# Antibody mutations against a putative bacterial pterin-4-alpha-carbinolamine dehydratase

Target sequence: MENLIENKCVPCSEGEERIQDSELSEYCLQIPEWKIIEEDGIKKLKRNFKFKNFIEALRFTNLVGNAAEEMHHHPVILTQWGKVEVTWWTHKIKGLHKNDFTMANKTDMLINSFFQ

Starting antibody Fv, numbered sequentially along each chain: VH: QVQLQQSDAELVKPGASVKISCKASGYTFTNEYMHWAKQKPEQGLEWIGYINLDSGSTKYNEKFKGKATLTADKSSSTAYMQLNSLTSEDSAVYFCKRGLVGHWGQGTTLTVSS VL: DIQMTQSPASLSVSVGETVTITCRASENILYVLAWYQQKQGKSPQLLVYAAAFLADGVPSRFSGSGSGTQYSLKINSLQSEDFGSYYCQHLFNYPLTFGGGTRLEIK

The two are predicted to dock like this:
Amino acid sequence: MENLIENKCVPCSEGEERIQDSELSEYCLQIPEWKIIEEDGIKKLKRNFKFKNFIEALRFTNLVGNAAEEMHHHPVILTQWGKVEVTWWTHKIKGLHKNDFTMANKTDMLINSFFQ
Amino acid sequence: QVQLQQSDAELVKPGASVKISCKASGYTFTNEYMHWAKQKPEQGLEWIGYINLDSGSTKYNEKFKGKATLTADKSSSTAYMQLNSLTSEDSAVYFCKRGLVGHWGQGTTLTVSS
Amino acid sequence: DIQMTQSPASLSVSVGETVTITCRASENILYVLAWYQQKQGKSPQLLVYAAAFLADGVPSRFSGSGSGTQYSLKINSLQSEDFGSYYCQHLFNYPLTFGGGTRLEIK
Repeated sequence: MENLIENKCVPCSEGEERIQDSELSEYCLQIPEWKIIEEDGIKKLKRNFKFKNFIEALRFTNLVGNAAEEMHHHPVILTQWGKVEVTWWTHKIKGLHKNDFTMANKTDMLINSFFQ
Repeated sequence: QVQLQQSDAELVKPGASVKISCKASGYTFTNEYMHWAKQKPEQGLEWIGYINLDSGSTKYNEKFKGKATLTADKSSSTAYMQLNSLTSEDSAVYFCKRGLVGHWGQGTTLTVSS
Repeated sequence: DIQMTQSPASLSVSVGETVTITCRASENILYVLAWYQQKQGKSPQLLVYAAAFLADGVPSRFSGSGSGTQYSLKINSLQSEDFGSYYCQHLFNYPLTFGGGTRLEIK
């Protein structure tokens, strides 16, 4: 399987194209825990994460936030007792860019570092 | 309680192969990863790779490709690491570990003696 | 590959002193770093995960800190049971490399 997911985000110009629907399945194979959803015509990557309590959920939220700041690409994060929902998409193109897959992969590495 | 029980110490000759086992007990998680690490005396730890106990999917440190082969028996919750073409550089303690930061097995000492 | 440079390689210190062990990563690892303690003849045991969070049962005299490429493990008021070896490991990208270790000896 060809590795399509980069380690770092790149600047995204307004003229860049969304990842084509025909390509999405290859990208998603590399992050199988993520689901593609569509909200108001915009495709997004979403994953839910479960935790023992709010403190652990908040710790994970902060790790995702720190990664987002470092990579200059930011998600929506919904944090509640025992659960965090992370959503990645690229606002400039109103859809999915390779950066969204990079950040989904980084998010997976972050959750896997937790003592479960 | 979760426990990882590794197979007994091995004394083998250069050129041989050995298969180390790591049995998980206590309870079963779906989509669980078993990691392996090598530790030589006076040297640090090296990550070898992982196997997903459910799917059999593997990933290896490039340094250990061709040296180590990871397999698993899902029904017995047992992971295996085979080491081939043994040399004195393979003499070490080998650990299995559940997940990225989970519990470690007790270690299996491998001695390759010429 | 991300290299982890751990220092010092060894220390001889007295009970009651404060010890700091450092790890430098060759690139930003975004807090995804664990610290382990290994007593002689035993398996490594998790002390700190995600750079700063203590594992269950670890005494509060241990603390982890750092960001980016620089991380530290601090042991306040060293106890006799704290001697042994200490390792950092990044868990950010494969391969998951360890630091070279620090042997902590009681003077």

All structures and binding effects described here are computed, and none has been measured.

## VL Tyr49→Leu

Framework residue VL Tyr49 hydrogen-bonds to target Glu56 and Arg59 and rests against Phe114. What happens with leucine here?

The mutation is expected to reduce affinity, so the starting design remains the baseline. No reliable pose emerges, but leucine cannot form tyrosine's side-chain hydrogen bonds, which may explain the loss.

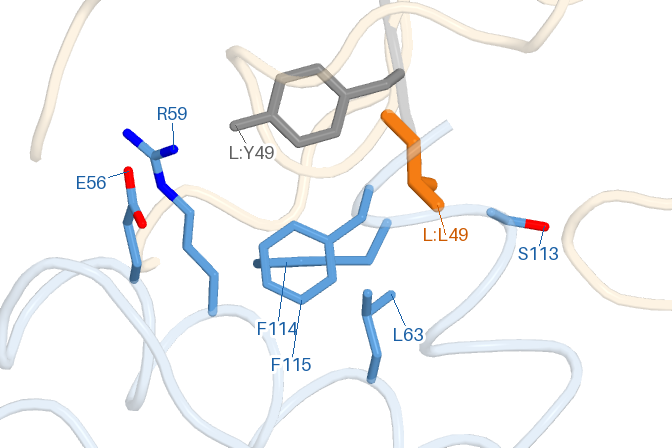
VL Tyr49→Leu near target Glu56, Arg59 and Phe114, with the old side chain gray, the new one orange and target residues blue. Here and below, any dashes link polar atoms that lie close in one sampled model; only those that persist from model to model count as bonds in the text.

## VL Tyr31→Trp and Phe53→Gly

In CDR-L1, Tyr31 touches target Leu63 and Asn66, while Phe53 in CDR-L2 lies against target Arg59. How does enlarging one ring and removing the other play out?

Predicted affinity decreases. The variant's placement is uncertain, and either tryptophan's bulk or the missing ring could be responsible.

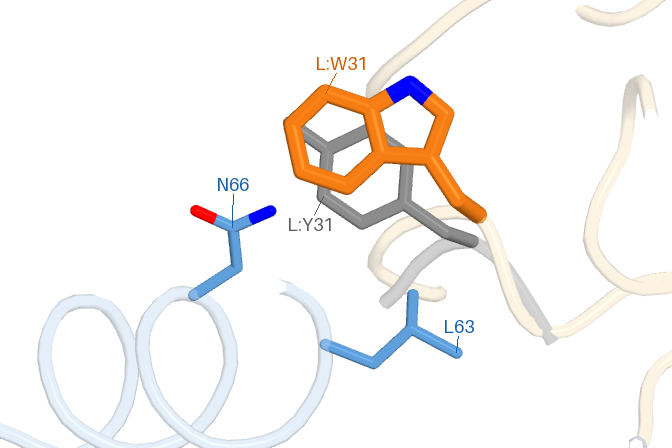
VL Tyr31→Trp beside target Leu63 and Asn66.

## VL Phe92→Asp

Phe92 in CDR-L3 leans on target Lys106. What does an opposite charge do there?

It is predicted to be tolerated, with no clear gain, and the baseline stays. Asp92 forms a salt bridge with Lys106 and VL Asn93 reaches target Asn7, but VL Leu30 loses target Ala67. The charge pair may only repay the lost packing and the cost of shedding water.

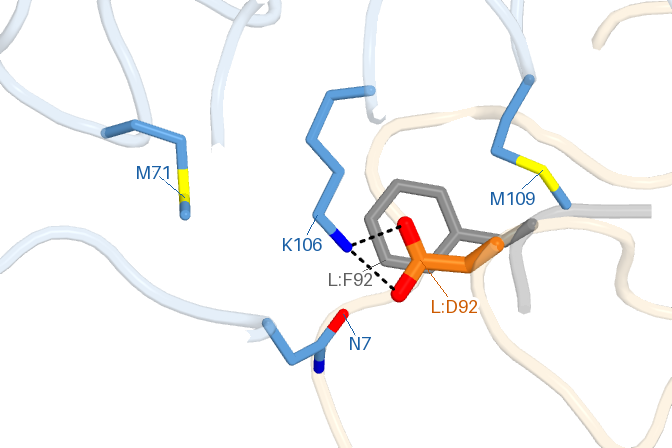
VL Phe92→Asp with target Asn7, Lys106 and Met109.

## VL Ala50→Met and Tyr94→Arg

Ala50 in CDR-L2 grazes target Leu63, and Tyr94 in CDR-L3 has no lasting contact. What comes of longer side chains at both sites?

The modelled interface deteriorates sharply, leaving no dependable pose. Methionine may crowd the target helices, although the added arginine could also contribute.

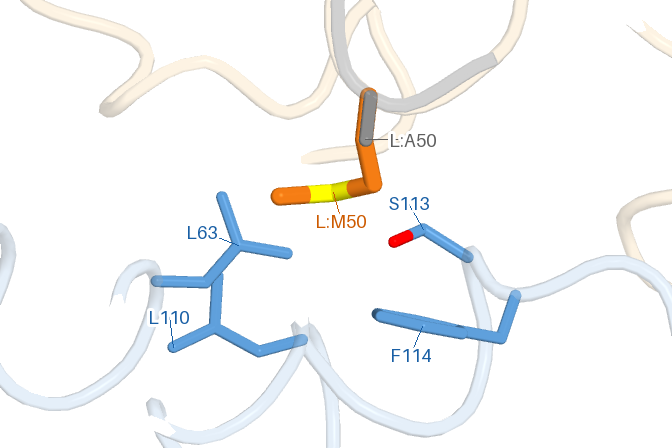
VL Ala50→Met overlaid on the baseline pose, near target Leu63, Ser113 and Phe114.

## VL Leu30→Thr and Tyr49→Met

Leu30 in CDR-L1 nestles against target Ala67, Glu70 and Met71, while Tyr49 engages target Glu56, Arg59 and Phe114. How do threonine and methionine compare?

Together they are predicted to be damaging. With no trustworthy pose, one can only infer that threonine offers too little nonpolar surface, that methionine misses tyrosine's hydrogen bonds, or both.

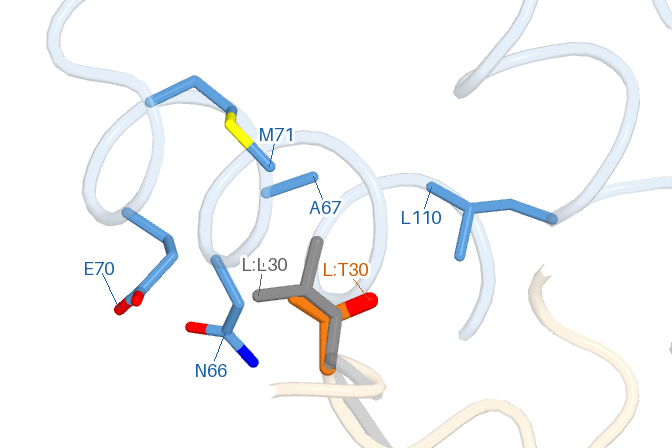
VL Leu30→Thr overlaid on the baseline pose, near target Ala67, Glu70 and Met71.

## VH Leu100→Phe and Gly102→Leu

In CDR-H3, Leu100 contacts target Asn112 and Gly102 just brushes target Phe115. What does extra hydrophobic bulk do?

The pair is expected to enhance affinity and becomes the baseline. Phe100 keeps the Asn112 contact, and Leu102 takes over Phe115 from VH Val101. Broader packing is a plausible cause, though neither mutation can be credited alone.

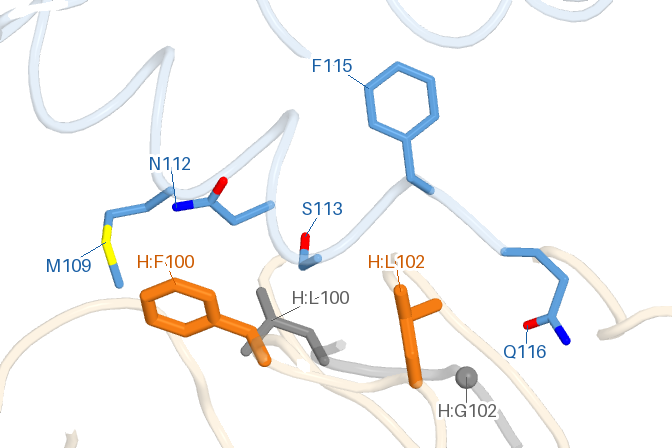
VH Leu100→Phe and Gly102→Leu with target Asn112 and Phe115.

## VL Phe53→Lys and Asp56→Glu

Phe53 now touches target Arg59 and Phe114, and its CDR-L2 neighbor Asp56 forms a salt bridge with target Lys52. What follows from adding one charge and lengthening another?

Predicted affinity decreases steeply, and the binding arrangement is unresolved. Lysine gives up aromatic packing and could repel Arg59, though the glutamate may share the blame.

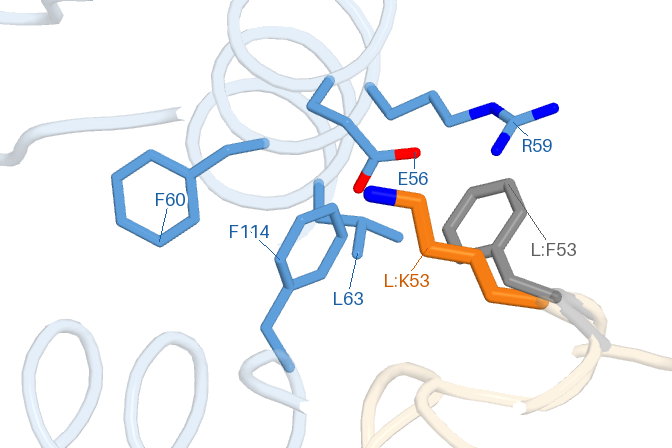
VL Phe53→Lys overlaid on the baseline pose, near target Glu56, Arg59 and Phe114.

## VL Phe92→Leu

Phe92 still rests on target Lys106. How does a smaller nonpolar residue fare?

The modelled interface improves, and Leu92 is carried forward. It only skims target Lys106 and Met109, while VL Leu30 gains Lys106 and VL Asp56 loses its salt bridge. Removing the ring may let the neighboring loop settle, but the contacts do not clearly explain the gain.

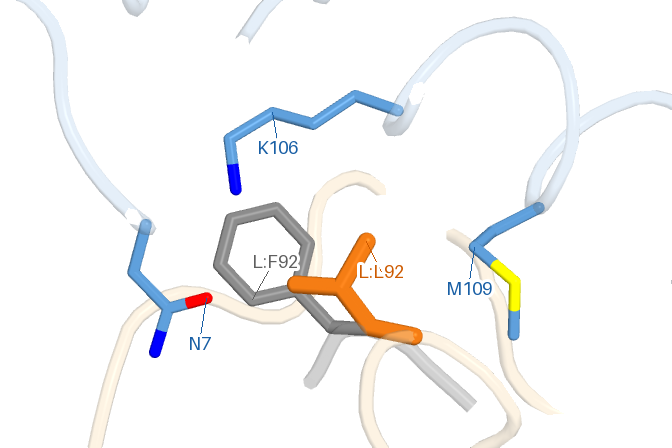
VL Phe92→Leu beside target Lys106 and Met109.

## VL Tyr31→Trp and Tyr94→Lys

Tyr31 touches target Leu63 and Asn66 and now hydrogen-bonds to Glu70, while Tyr94 meets target Met109. What happens when both tyrosines are replaced?

This variant is expected to reduce affinity. Trp31 keeps the packing but not the hydrogen bond, Lys94 finds no stable partner, and VL Leu30 loses target Ala67 and Glu70. These losses apparently outweigh gains elsewhere, including the restored salt bridge from VL Asp56 to target Lys52.

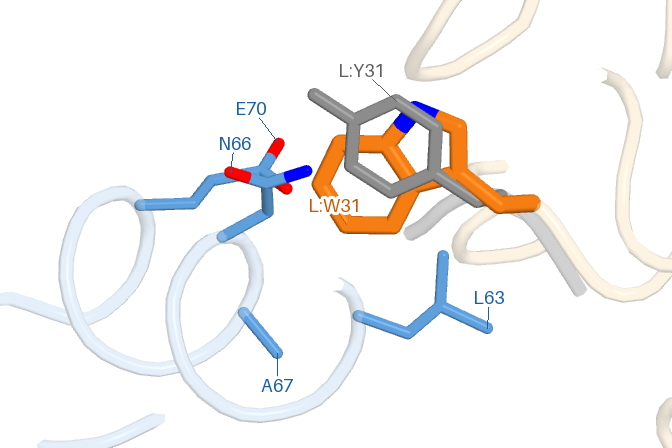
VL Tyr31→Trp with target Leu63, Asn66 and Glu70.

## VH Val101→Tyr and VL Asp56→Asn

Val101 in CDR-H3 sits against target Ser113, whereas VL Asp56 currently has no persistent contact. What is the effect of adding a ring and removing a charge?

The combination is predicted to be severely damaging, with no credible pose. Tyrosine may be too large for valine's place, but the lost charge could matter too.

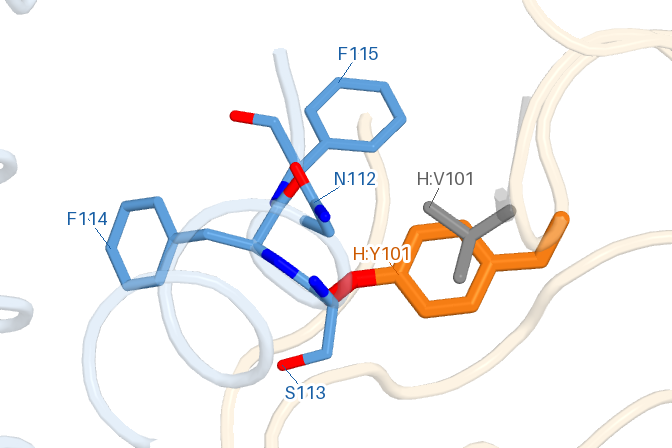
VH Val101→Tyr near target Asn112, Ser113 and Phe115.

## VL Tyr31→Asp and Leu92→Met

Tyr31 contacts target Leu63, Asn66 and Glu70, and Leu92 lightly touches target Lys106 and Met109. How do aspartate and methionine perform?

Predicted affinity is essentially unchanged, and neither is kept. Asp31 retains only Leu63, and VL Leu30 loses target Met71 and Lys106. Met92 packs more fully against Lys106 and Met109, perhaps compensating.

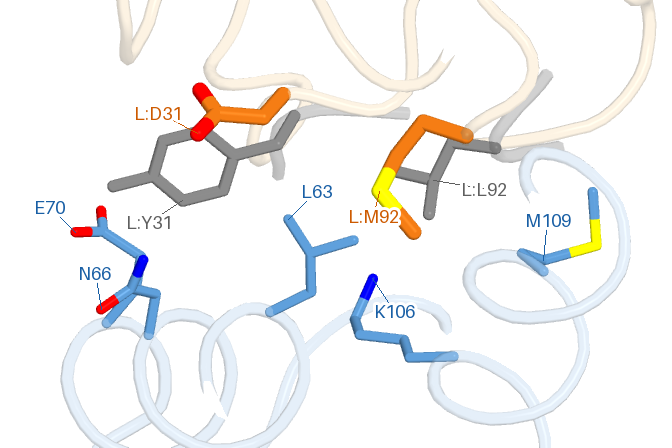
VL Tyr31→Asp and Leu92→Met with target Leu63, Glu70, Lys106 and Met109.

## VL Leu30→Ile and Tyr49→Pro

Leu30 spans target Ala67, Glu70, Met71 and Lys106, while Tyr49 now contacts only target Phe114. What do isoleucine and proline bring?

They are expected to reduce affinity greatly, and the complex cannot be placed with confidence. Proline may distort the framework just before CDR-L2, and isoleucine's different branching may fit poorly.

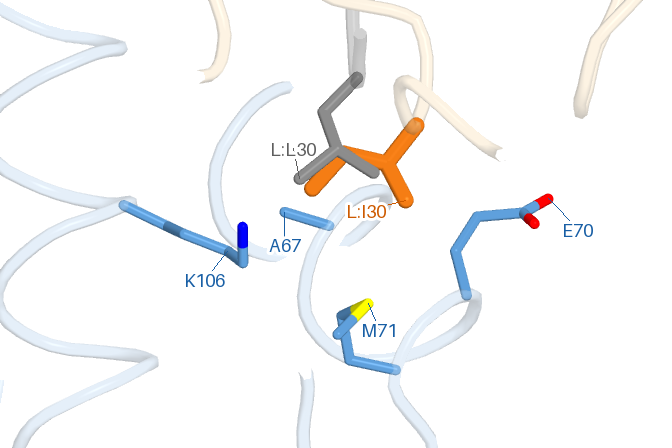
VL Leu30→Ile near target Ala67, Glu70, Met71 and Lys106.

## VL Leu30→Tyr and Phe53→Tyr

Leu30 occupies that same patch, and Phe53 lies against target Arg59 and Phe114. How does tyrosine behave at both positions?

The modelled interface deteriorates. Tyr30 keeps leucine's partners, but Tyr53 loses Phe114 and VL Tyr94 loses target Met109. Other contacts appear, including VL Leu46 with target Phe115, so the contacts only partly explain the decline.

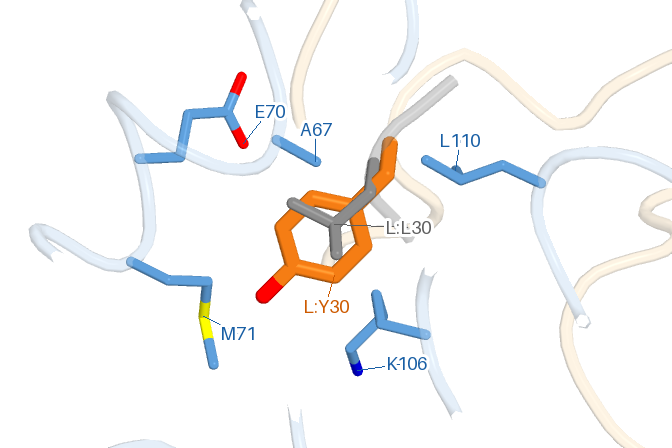
VL Leu30→Tyr with target Ala67, Glu70, Met71 and Lys106.

## VL Val32→Thr and Tyr49→Arg

Val32 in CDR-L1 touches target Leu110, and Tyr49 touches target Phe114. What results from more polar residues at both sites?

Predicted affinity increases, making this the baseline. Thr32 contacts target Met109, Leu110 and Ser113. Arg49 forms a salt bridge with target Glu56, hydrogen-bonds to the Phe114 backbone and packs against Phe114 and Gln116. VL Ala50 gains a backbone hydrogen bond with Ser113, and VL Asp56 pairs with target Lys52 again.

This network seems to outweigh Arg49's closeness to the like-charged target Arg59, as well as the contacts lost by VH Val101 and Leu102. The two mutations' shares are unknown.

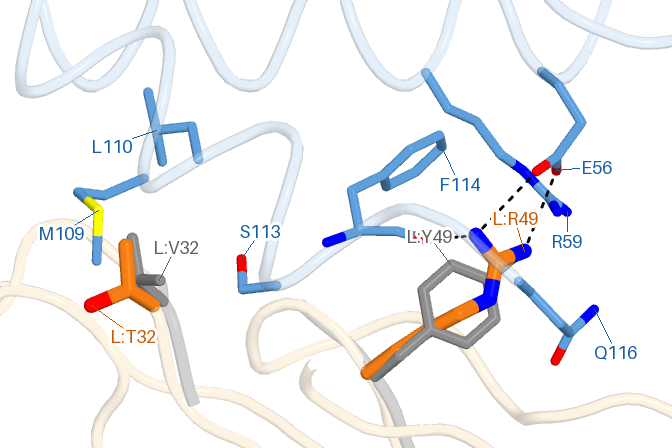
VL Tyr49→Arg and Val32→Thr with target Glu56, Arg59, Leu110, Ser113 and Phe114.

## VL Arg49→Tyr and Leu92→Phe

Arg49 links target Glu56, Phe114 and Gln116, while Leu92 grazes target Lys106 and Met109. What happens when both starting residues return?

The reversal is predicted to be damaging. Tyr49 keeps Phe114 packing and hydrogen-bonds to Glu56, but the salt bridge and the bond to Phe114's backbone disappear. Phe92, the less favored residue earlier, rests on Lys106 again. Both changes probably contribute.

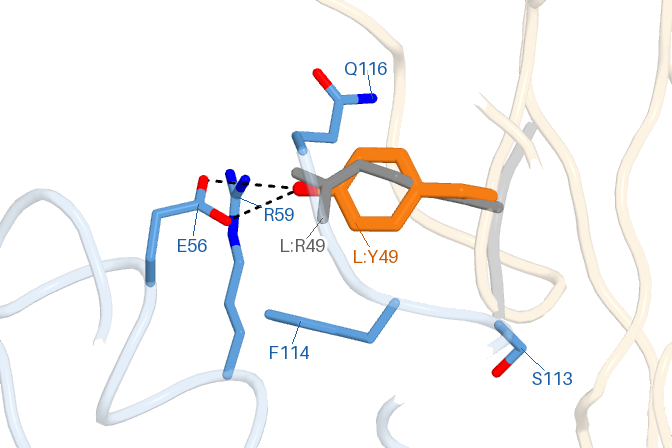
VL Arg49→Tyr near target Glu56, Phe114 and Gln116.

## VH Leu102→Gly and VL Asn93→Ser

VH Leu102 now contacts target Gln116, and Asn93 in CDR-L3 brushes target Asn7 and Met109. What does trimming both do?

It is predicted to be advantageous, and both mutations join the baseline. Gly102 has no regular contact and Ser93 only skims Met109, but VH Val101 regains target Ser113. Less bulk may let CDR-H3 settle, and Leu102 appears dispensable in this setting.

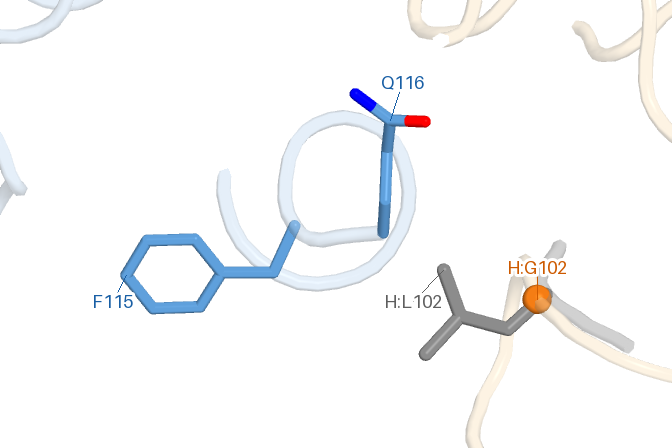
VH Leu102→Gly beside target Phe115 and Gln116.

## VH Arg98→Leu and VL Tyr31→Lys

Arg98 in CDR-H3 makes slight contact with target Gln116. VL Tyr31 lies along target Leu63, Asn66 and Glu70, hydrogen-bonding to the last. How do leucine and lysine compare?

They are predicted to be tolerated without benefit, so the baseline stands. Leu98 makes no consistent contact, and Lys31 touches only Leu63, forming no salt bridge with Glu70. VL Leu30 and Thr32 also lose contacts. As with aspartate, tyrosine's extra contacts at VL 31 seem replaceable.

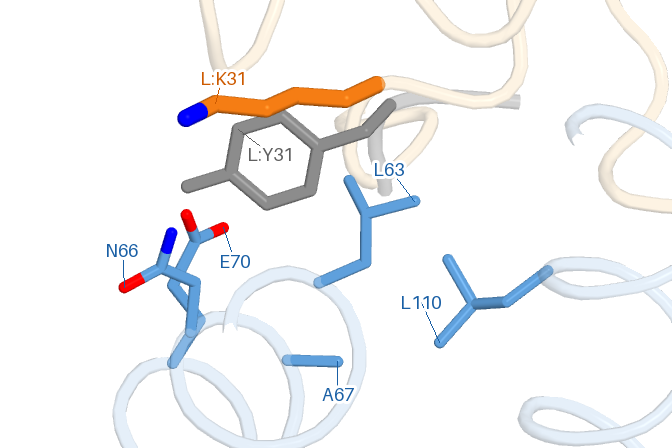
VL Tyr31→Lys with target Leu63, Asn66 and Glu70.

## VH Phe100→Leu and VL Arg49→Tyr

VH Phe100 rests on target Asn112, and VL Arg49 engages target Glu56, Phe114 and Gln116. What follows when these two revert?

Predicted affinity decreases markedly. Leu100 still touches Asn112, and Tyr49 hydrogen-bonds to Glu56 and contacts target Phe114 and Phe115. However, the salt bridge is gone, VL Thr32 loses target Met109 and Ser113, and VL Ala50 loses its backbone bond. Arginine may support that wider network, though the smaller VH residue could also matter.

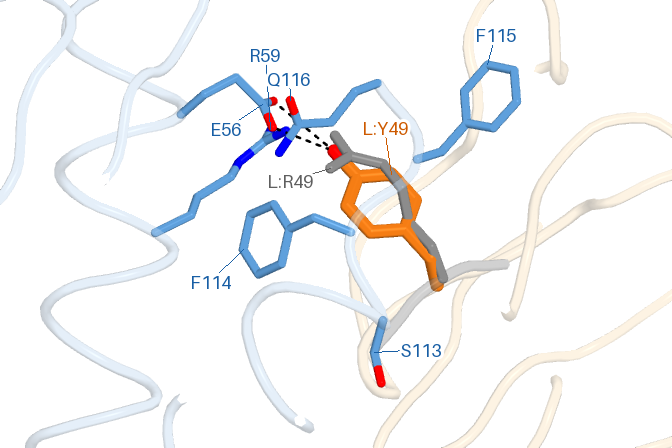
VL Arg49→Tyr with target Glu56, Ser113, Phe114 and Phe115.

## What this target wants from a binder

The best design carries VH Leu100→Phe and VL Val32→Thr, Tyr49→Arg, Phe92→Leu and Asn93→Ser. Its interface is modelled confidently, and its predicted affinity is far above that of the starting design.

Final sequence: VH: QVQLQQSDAELVKPGASVKISCKASGYTFTNEYMHWAKQKPEQGLEWIGYINLDSGSTKYNEKFKGKATLTADKSSSTAYMQLNSLTSEDSAVYFCKRGFVGHWGQGTTLTVSS VL: DIQMTQSPASLSVSVGETVTITCRASENILYTLAWYQQKQGKSPQLLVRAAAFLADGVPSRFSGSGSGTQYSLKINSLQSEDFGSYYCQHLLSYPLTFGGGTRLEIK

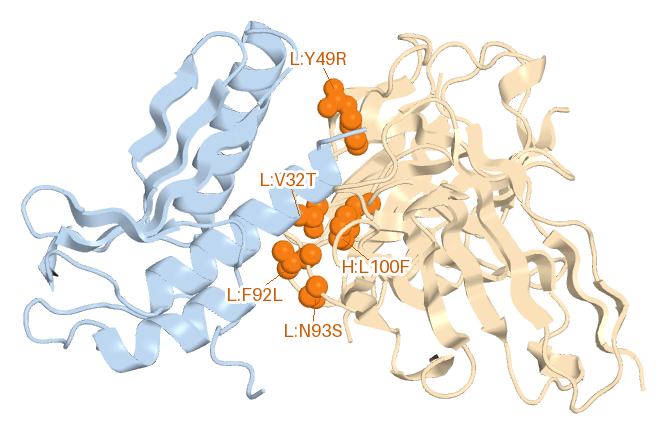
The final complex, with the target pale blue, the binder pale orange and side chains that differ from the start as orange spheres.

The predictions favor an interface carried mainly by VL against a largely helical surface. At VL 49 they prefer arginine, which reaches both target Glu56 and the Phe114 backbone, although it was never changed alone. Nearby they favor a small Ala50, backbone-bonded to target Ser113, and an aromatic Phe53 against target Arg59 and Phe114.

In CDR-L1, they favor Leu30 on target Ala67, Glu70, Met71 and Lys106, and a compact Thr32 against Met109, Leu110 and Ser113. VL Asn28 and Tyr31 hydrogen-bond to target Glu70, though position 31 appears more forgiving. In CDR-L3, leucine is preferred to phenylalanine at 92, with Ser93 beside it and Tyr94 on target Met109. VH contributes Phe100 against target Asn112 and a modest Val101 against Ser113, and needs no side chain at 102.

The predictions argue against leucine at VL 49. Less certainly, since these came in pairs, they discourage methionine or proline there, replacing VL Leu30 or Phe53, tryptophan at VL 31, positive charge at VL 94, and bulk at VL 50 or VH 101. A new salt bridge alone need not raise predicted affinity, so each mutation is best judged together with what happens to its neighbors' contacts.